Scientist: The target is a universal stress protein family protein from Micrococcales, with this sequence: MTIVVGYVPRREGLAALDAALAEAERARERLVVVNAVMAGERRDLADPRDVASLCRRLAEIGVPYELVQPSRGRSAAEELLAAVAEHRARLVVVGLRASQPLGSHPRSTVRQVLTEVGCDVLAVRPAVS

The starting minibinder is: GTLRIRIDDPNSTDLVAEPILLEELRQSPGFRGLSPEVLREIAEFYNGFRAMVIDVHRRPRSGEPPDDAAIDALAERQRAFVAKIRAQ

Here is the predicted structure of the unmutated complex.
């Protein structure tokens, strides 16, 4: 089966990635990493340095994986929903900002995924302590 | 489309990474209104990303150090054309 994770190069994205990697390795499942950088602007592009860092981590995992780097200018939520549907994922993993209420932005990625996705959601908050 | 880089065997150096075609970008709603020159630059940038990902994945398995200079050059190229995208 397949796990999808939404990654951003911030504490919440790294926390989501760590949780998704642990779950994929534990369950021996395929991991799909959606690099959902700059979710607010369809024309924004991922920083190659952040992508290289992500790829180094993925090169060390012990499960099959796919990196999805959006190139269509869709939102992070749209990319995650598409990945879940395409791969028939059982779980989508998303990060929460440590100090913000869940879904505080009207168009937040987390809120849209929770509302629209057809599988279980694991929402991960970075460790505070 | 979307750039996809797939590892089907975690113990292999083989990657599956399809290049992004200019025609796919022209049809994307997210890139609507961008000039053909800018769309070409985006396609070239994402194919450079593909090459970088292949290289980053390959080097540890062959005992080679990271090519940080190449990664930095790609990042600099991105900054140069992001201004063009935002101006349109």
């Amino acid at each position: 089966m397949t796990i999808v994770v939404g990654y951003v190069p911030r504490r919440e994205g790294l926390a989501a990635l760590d949780a998704a990697l642990a779950e994929a390795e534990r369950a021996r499942e395929r991991l799909v990493v959606v690099n959902a950088v700059m979710a607010g602007e369809r024309r924004d592009l991922a920083d190659p340095r952040d992508v290289a860092s992500l790829c180094r981590r993925l090169a060390e995992i012990g499960v099959p994986y796919e990196l999805v780097q959006p190139s269509r200018g869709r939102s992070a939520a749209e990319e995650l929903l598409a990945a879940v549907a395409e791969h028939r994922a059982r779980l989508v993993v998303v990060g929460l900002r440590a100090s913000q209420p869940l879904g505080s932005h009207p168009r937040s990625t987390v809120r849209q995924v929770l509302t629209e996705v057809g599988c279980d959601v694991l929402a991960v908050r970075p460790a505070v302590s | 489309g979307t750039l996809r880089i797939r590892i089907d065997d975690p113990n292999s150096t083989d990657l599956v990474a399809e290049p992004i075609l200019l025609e796919e970008l022209r049809q994307s709603p997210g890139f609507r209104g961008l000039s053909p020159e800018v769309l070409r630059e985006i396609a070239e940038f994402y194919n450079g990303f593909r090459a970088m990902v292949i290289d980053v994945h390959r080097r540890p398995r062959s005992g080679e150090p990271p090519d940080d200079a190449a990664i930095d050059a790609l990042a600099e190229r991105q900054r140069a054309f992001v201004a063009k995208i935002r101006a349109q």

Colleague: Every structure and binding outcome here is computed from a model, not measured.

Scientist: What does P to T at position 10, in a binder loop, do?

Colleague: It is predicted to weaken binding greatly. P10 rests against target G62 and V63, while the threonine candidate has no reliable pose. Proline's rigid ring may shape the loop for that contact.

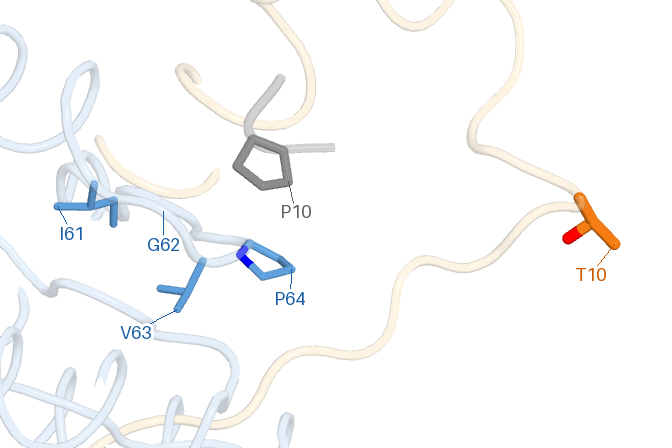
P to T at position 10, with the old side chain gray, the new one orange, and target G62 and V63 among the blue residues. Here and below, any dashes link polar atoms that lie close in one sampled model; a bond that most other predictions lack is treated as absent in the text.

Scientist: And R to Q at position 4, on the binder's strand?

Colleague: That is a poorer predicted binder. R4 forms salt bridges with target E66 and E86, which neutral glutamine cannot do. The new pose is uncertain, but lost charge pairing is a likely cause.

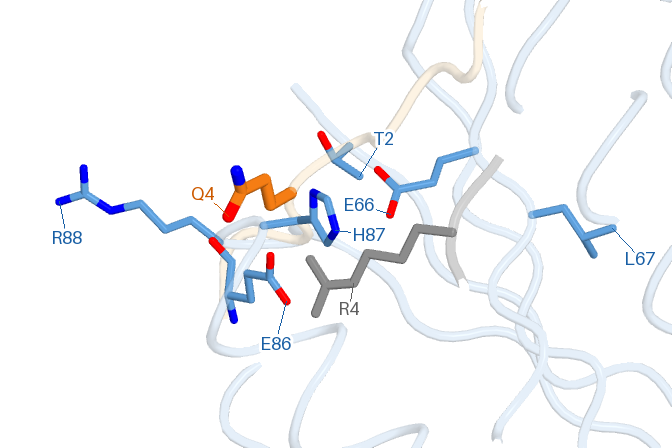
R to Q at position 4, near target E66 and E86.

Scientist: What about F to P at position 49, in the second helix?

Colleague: It is expected to hurt badly. F49 lies against target A46 and P48; with proline, no dependable complex emerges. Proline lacks a backbone NH and probably disrupts the helix.

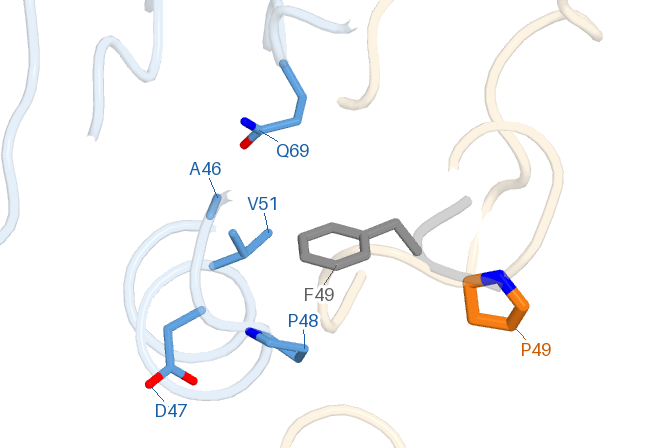
F to P at position 49, beside target A46 and P48.

Scientist: Y to L at position 46, in the same helix?

Colleague: Predicted binding is about the same, so tyrosine stays. Y46 contacts target L45 and S71, whereas leucine only grazes S71, and binder I85 leaves target R43. The aromatic ring seems dispensable.

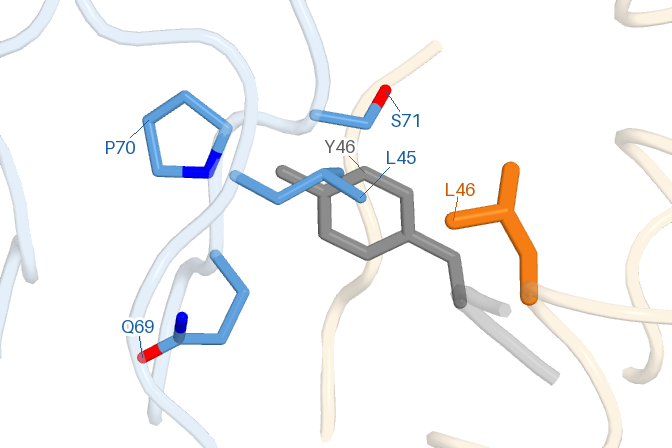
Y to L at position 46, with target L45 and S71.

Scientist: How does A to W at position 75, in the third helix, fare?

Colleague: It gives a far poorer predicted binder. A75 nestles against target P48 and R49, and the tryptophan candidate cannot be placed confidently. There is probably too little room for it.

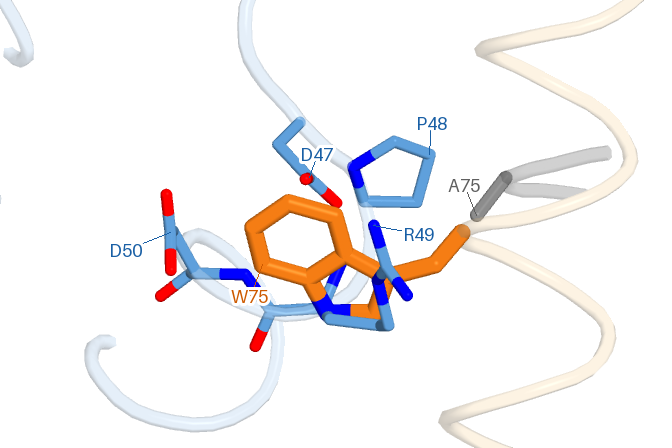
A to W at position 75, near target P48 and R49.

Scientist: F to S at position 31, in a loop?

Colleague: This is predicted to strengthen binding and becomes the baseline, the design that mutations now build on. F31 only brushes target R42 and S71, serine makes no lasting contact, and binder I85 loses target R43. These contacts don't explain the gain.

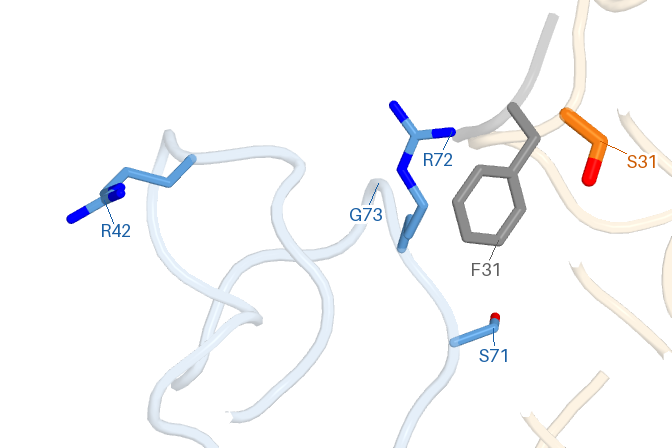
F to S at position 31, with target R42 and S71.

Scientist: What happens with I to F at position 5, on the strand?

Colleague: The prediction hardly moves, so the baseline keeps isoleucine. Either residue forms a backbone hydrogen bond with target L67. The ring adds packing against L67, with no clear benefit in this candidate.

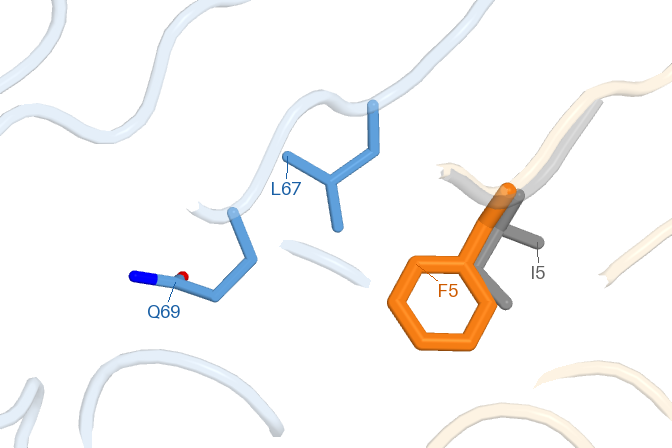
I to F at position 5, beside target L67 and Q69.

Scientist: And I to G at position 7, further along?

Colleague: It is expected to hurt. The backbone bond to target Y65 survives, but the packing against it goes, and binder P10 leaves target G62 and V63. New contacts elsewhere don't compensate. Glycine may also loosen the strand.

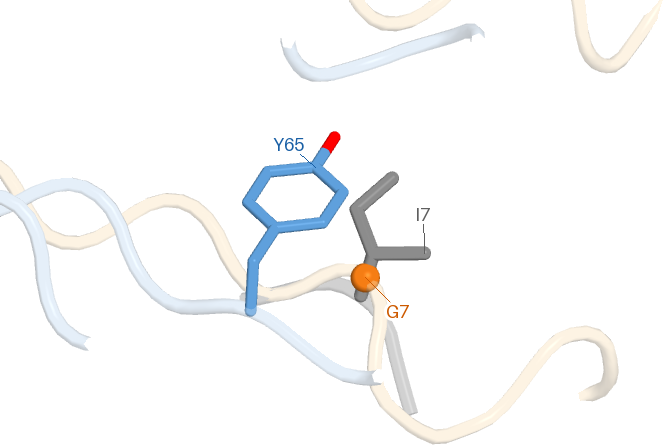
I to G at position 7, next to target Y65.

Scientist: V to R at position 56, in the second helix?

Colleague: That is predicted to weaken binding sharply. Binder V56 fits against target A52, C55 and R56; with arginine, the pose is unresolved. A long, positive side chain probably suits neither the snug patch nor the target's own arginine.

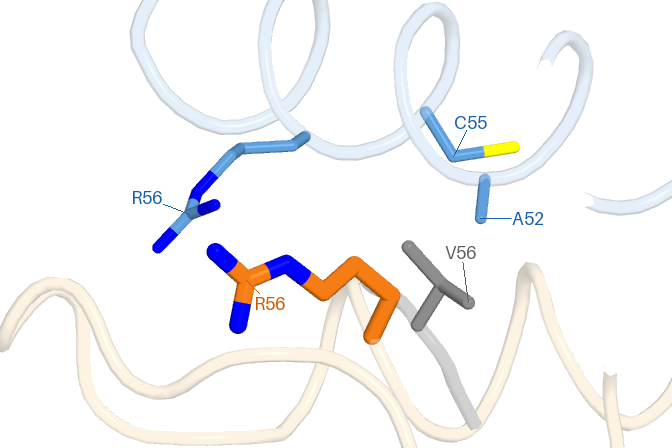
V to R at position 56, with target A52, C55 and R56.

Scientist: What about R to E at position 6, on the strand?

Colleague: The candidate is a poorer predicted binder, with no trustworthy pose. R6 leans on target R30 and E66, despite sharing R30's charge. Glutamate might relieve that repulsion only to create another with E66.

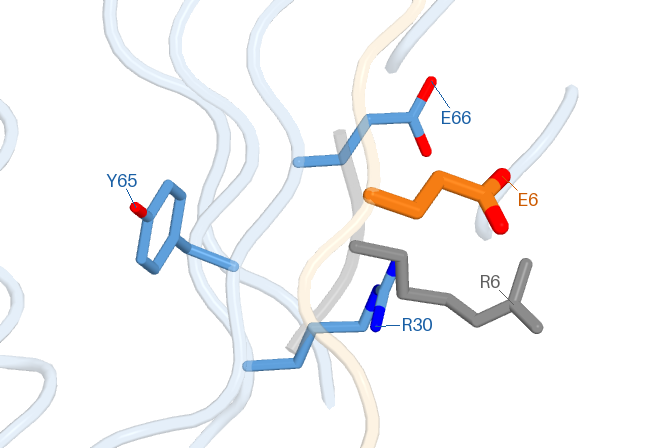
R to E at position 6, near target R30 and E66.

Scientist: P to Y at position 10, in the loop?

Colleague: Predicted binding falls steeply. Proline's fit against target G62 and V63 gives way to an uncertain pose. A large aromatic ring apparently cannot replace its compact, constrained shape.

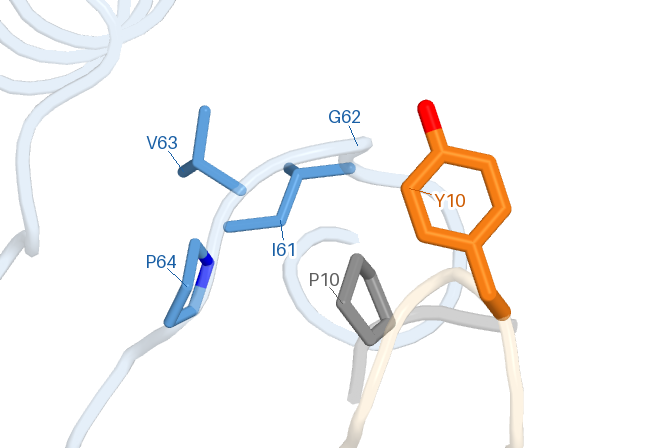
P to Y at position 10, beside target G62 and V63.

Scientist: How about F to L at position 49, in the second helix?

Colleague: It is expected to help, and joins S31 in the baseline. Leucine touches target P48 and V51, as phenylalanine does. Elsewhere, binder T2 and I5 gain packing on target P70 and L67, while binder H57 and Q78 lose some contact. Leucine may let the binder settle better while, unlike proline, preserving the helix.

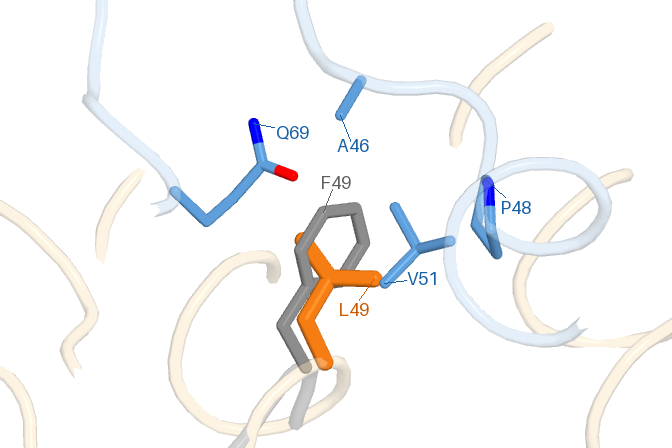
F to L at position 49, with target P48 and V51.

Scientist: And P to V at position 10?

Colleague: This mutation is predicted to weaken binding. Valine keeps target G62 and V63 but misses P64, which the baseline's proline reaches. Binder D8 also loses its salt bridge to target R30, again suggesting that proline organizes this loop.

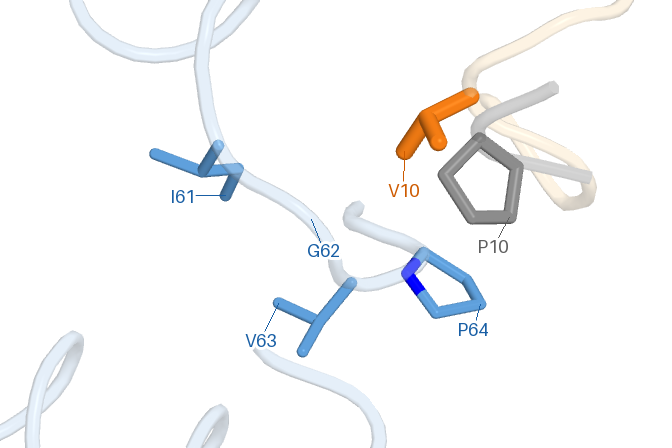
P to V at position 10, near target G62, V63 and P64.

Scientist: A to V at position 75, in the third helix?

Colleague: It is predicted to be roughly neutral, and alanine stays. Both residues meet target P48 and R49, with nearby contacts gained and lost. The site seems to accept a little extra bulk, though not tryptophan's.

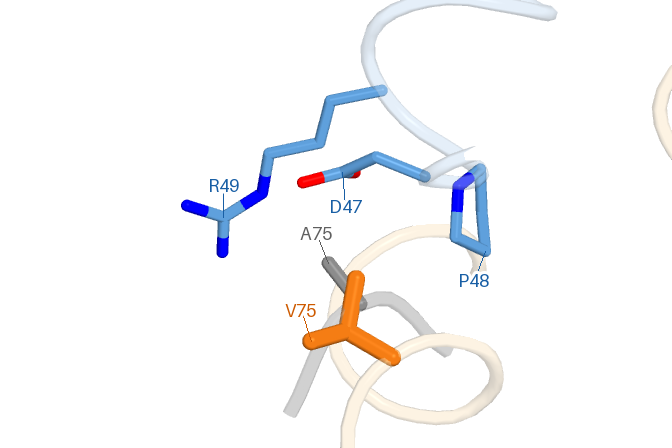
A to V at position 75, beside target P48 and R49.

Scientist: What does H to N at position 57, in the second helix, do?

Colleague: It makes a much poorer predicted binder. Asparagine retains the hydrogen bond to target Y65 but loses histidine's packing against C55 and A59, and some packing elsewhere goes too. The hydrogen bond alone appears insufficient.

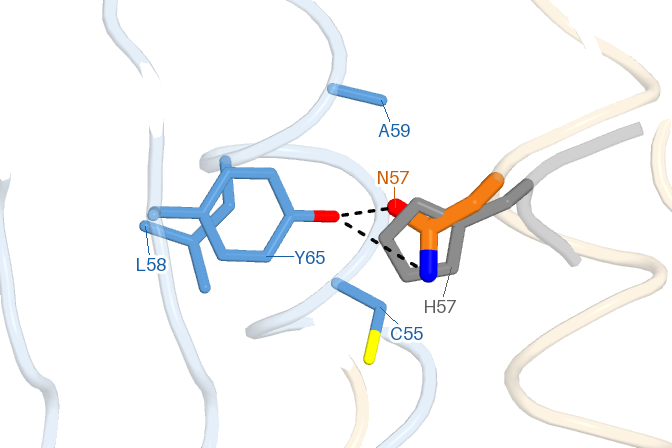
H to N at position 57, with target C55, A59 and Y65.

Scientist: What about I to F at position 5, on the present baseline?

Colleague: Here it is a better predicted binder and is carried forward. Both residues bond to target L67's backbone and rest against it. Binder V56 and H57 actually lose some packing, so the contacts leave the gain unexplained. The same mutation is neutral alongside F49, which suggests its benefit depends on L49.

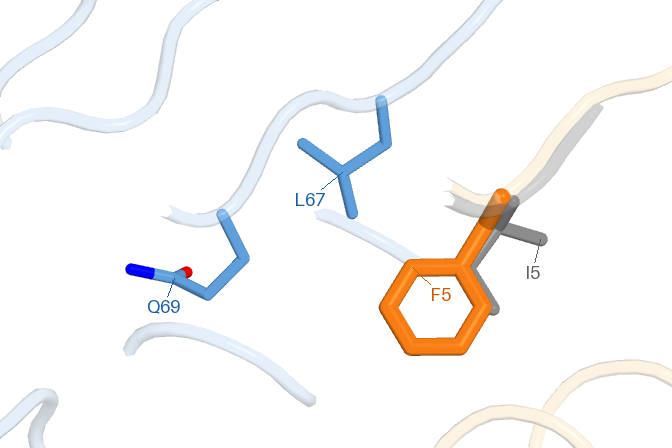
I to F at position 5, near target L67 and Q69.

Scientist: S to F at position 31, restoring the starting loop residue?

Colleague: That is expected to hurt, so serine remains. Unlike serine, the ring presses on target S71 and R72. Binder L3 and R4 gain contacts, but binder G1 and G30 lose hydrogen bonds to S71 and R72, respectively. The ring may crowd out more useful interactions.

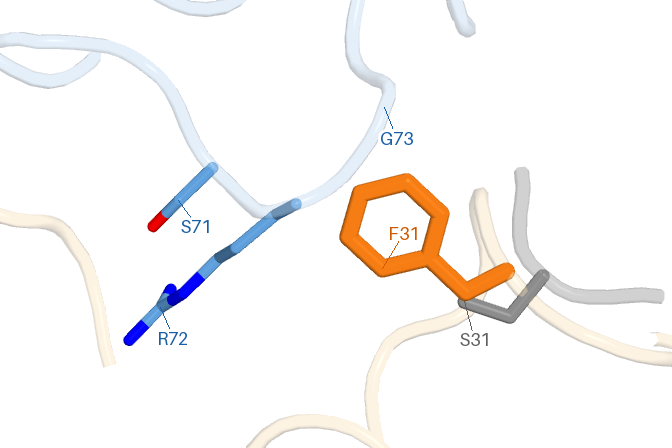
S to F at position 31, beside target S71 and R72.

Scientist: P to A at position 60, late in the second helix?

Colleague: Predicted binding is essentially unchanged, and the baseline stands. Proline has no persistent target contact, while alanine skims target R56 and A59. Nearby packing grows, but binder D68 loses its salt bridge to target R56, so the effects may cancel.

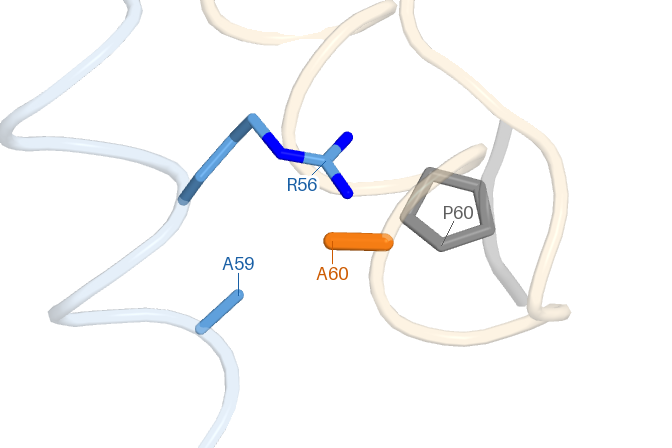
P to A at position 60, with target R56 and A59.

Scientist: And F to A at position 45, in the same helix?

Colleague: It is predicted to weaken binding severely. F45 covers target L45 and P48, and the alanine candidate finds no convincing pose. A methyl group is probably too small for that hydrophobic surface.

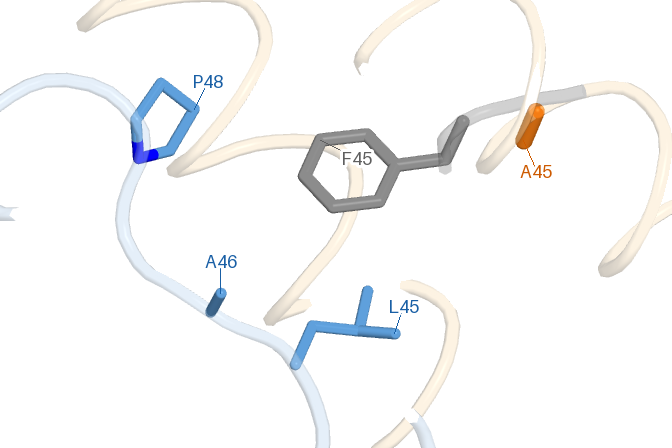
F to A at position 45, near target L45 and P48.

Scientist: Which design comes out best overall?

Colleague: The one combining F to S at position 31, F to L at position 49 and I to F at position 5. It is a far better predicted binder than the start, with a confidently modelled interface. Its sequence is: GTLRFRIDDPNSTDLVAEPILLEELRQSPGSRGLSPEVLREIAEFYNGLRAMVIDVHRRPRSGEPPDDAAIDALAERQRAFVAKIRAQ

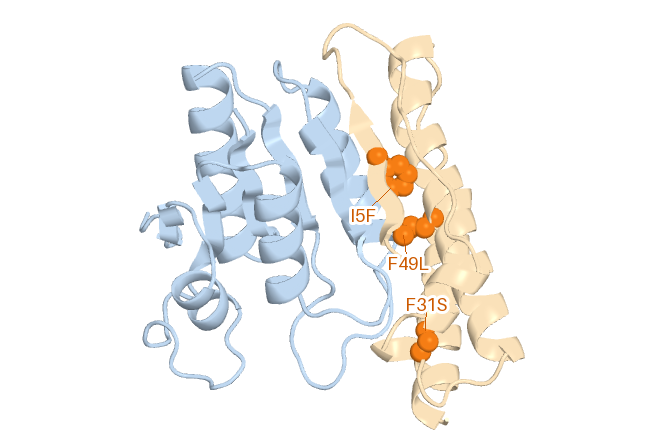
The final complex, with the target pale blue, the binder pale orange, and side chains that differ from the start as orange spheres.

Scientist: So what does this target want from a binder?

Colleague: The predictions favor a binder strand that pairs its backbone with target Y65, L67 and Q69. On it, they favor positive R4 facing target E66 and E86, arginine over glutamate at position 6, hydrophobic I7, and F5 when L49 is present. In the binder's loops, they prefer rigid P10 and small, polar S31.

On the helices, they favor hydrophobic side chains sized to the target surface from L45 to C55: bulky F45, leucine at 49, compact V56, and alanine or valine at 75. Histidine is preferred to asparagine at 57, while positions 46 and 60 tolerate the mutations tried.

They argue against replacing binder P10, removing R4's charge, stripping the side chain from I7 or F45, and placing phenylalanine at 31, proline at 49, arginine at 56 or tryptophan at 75.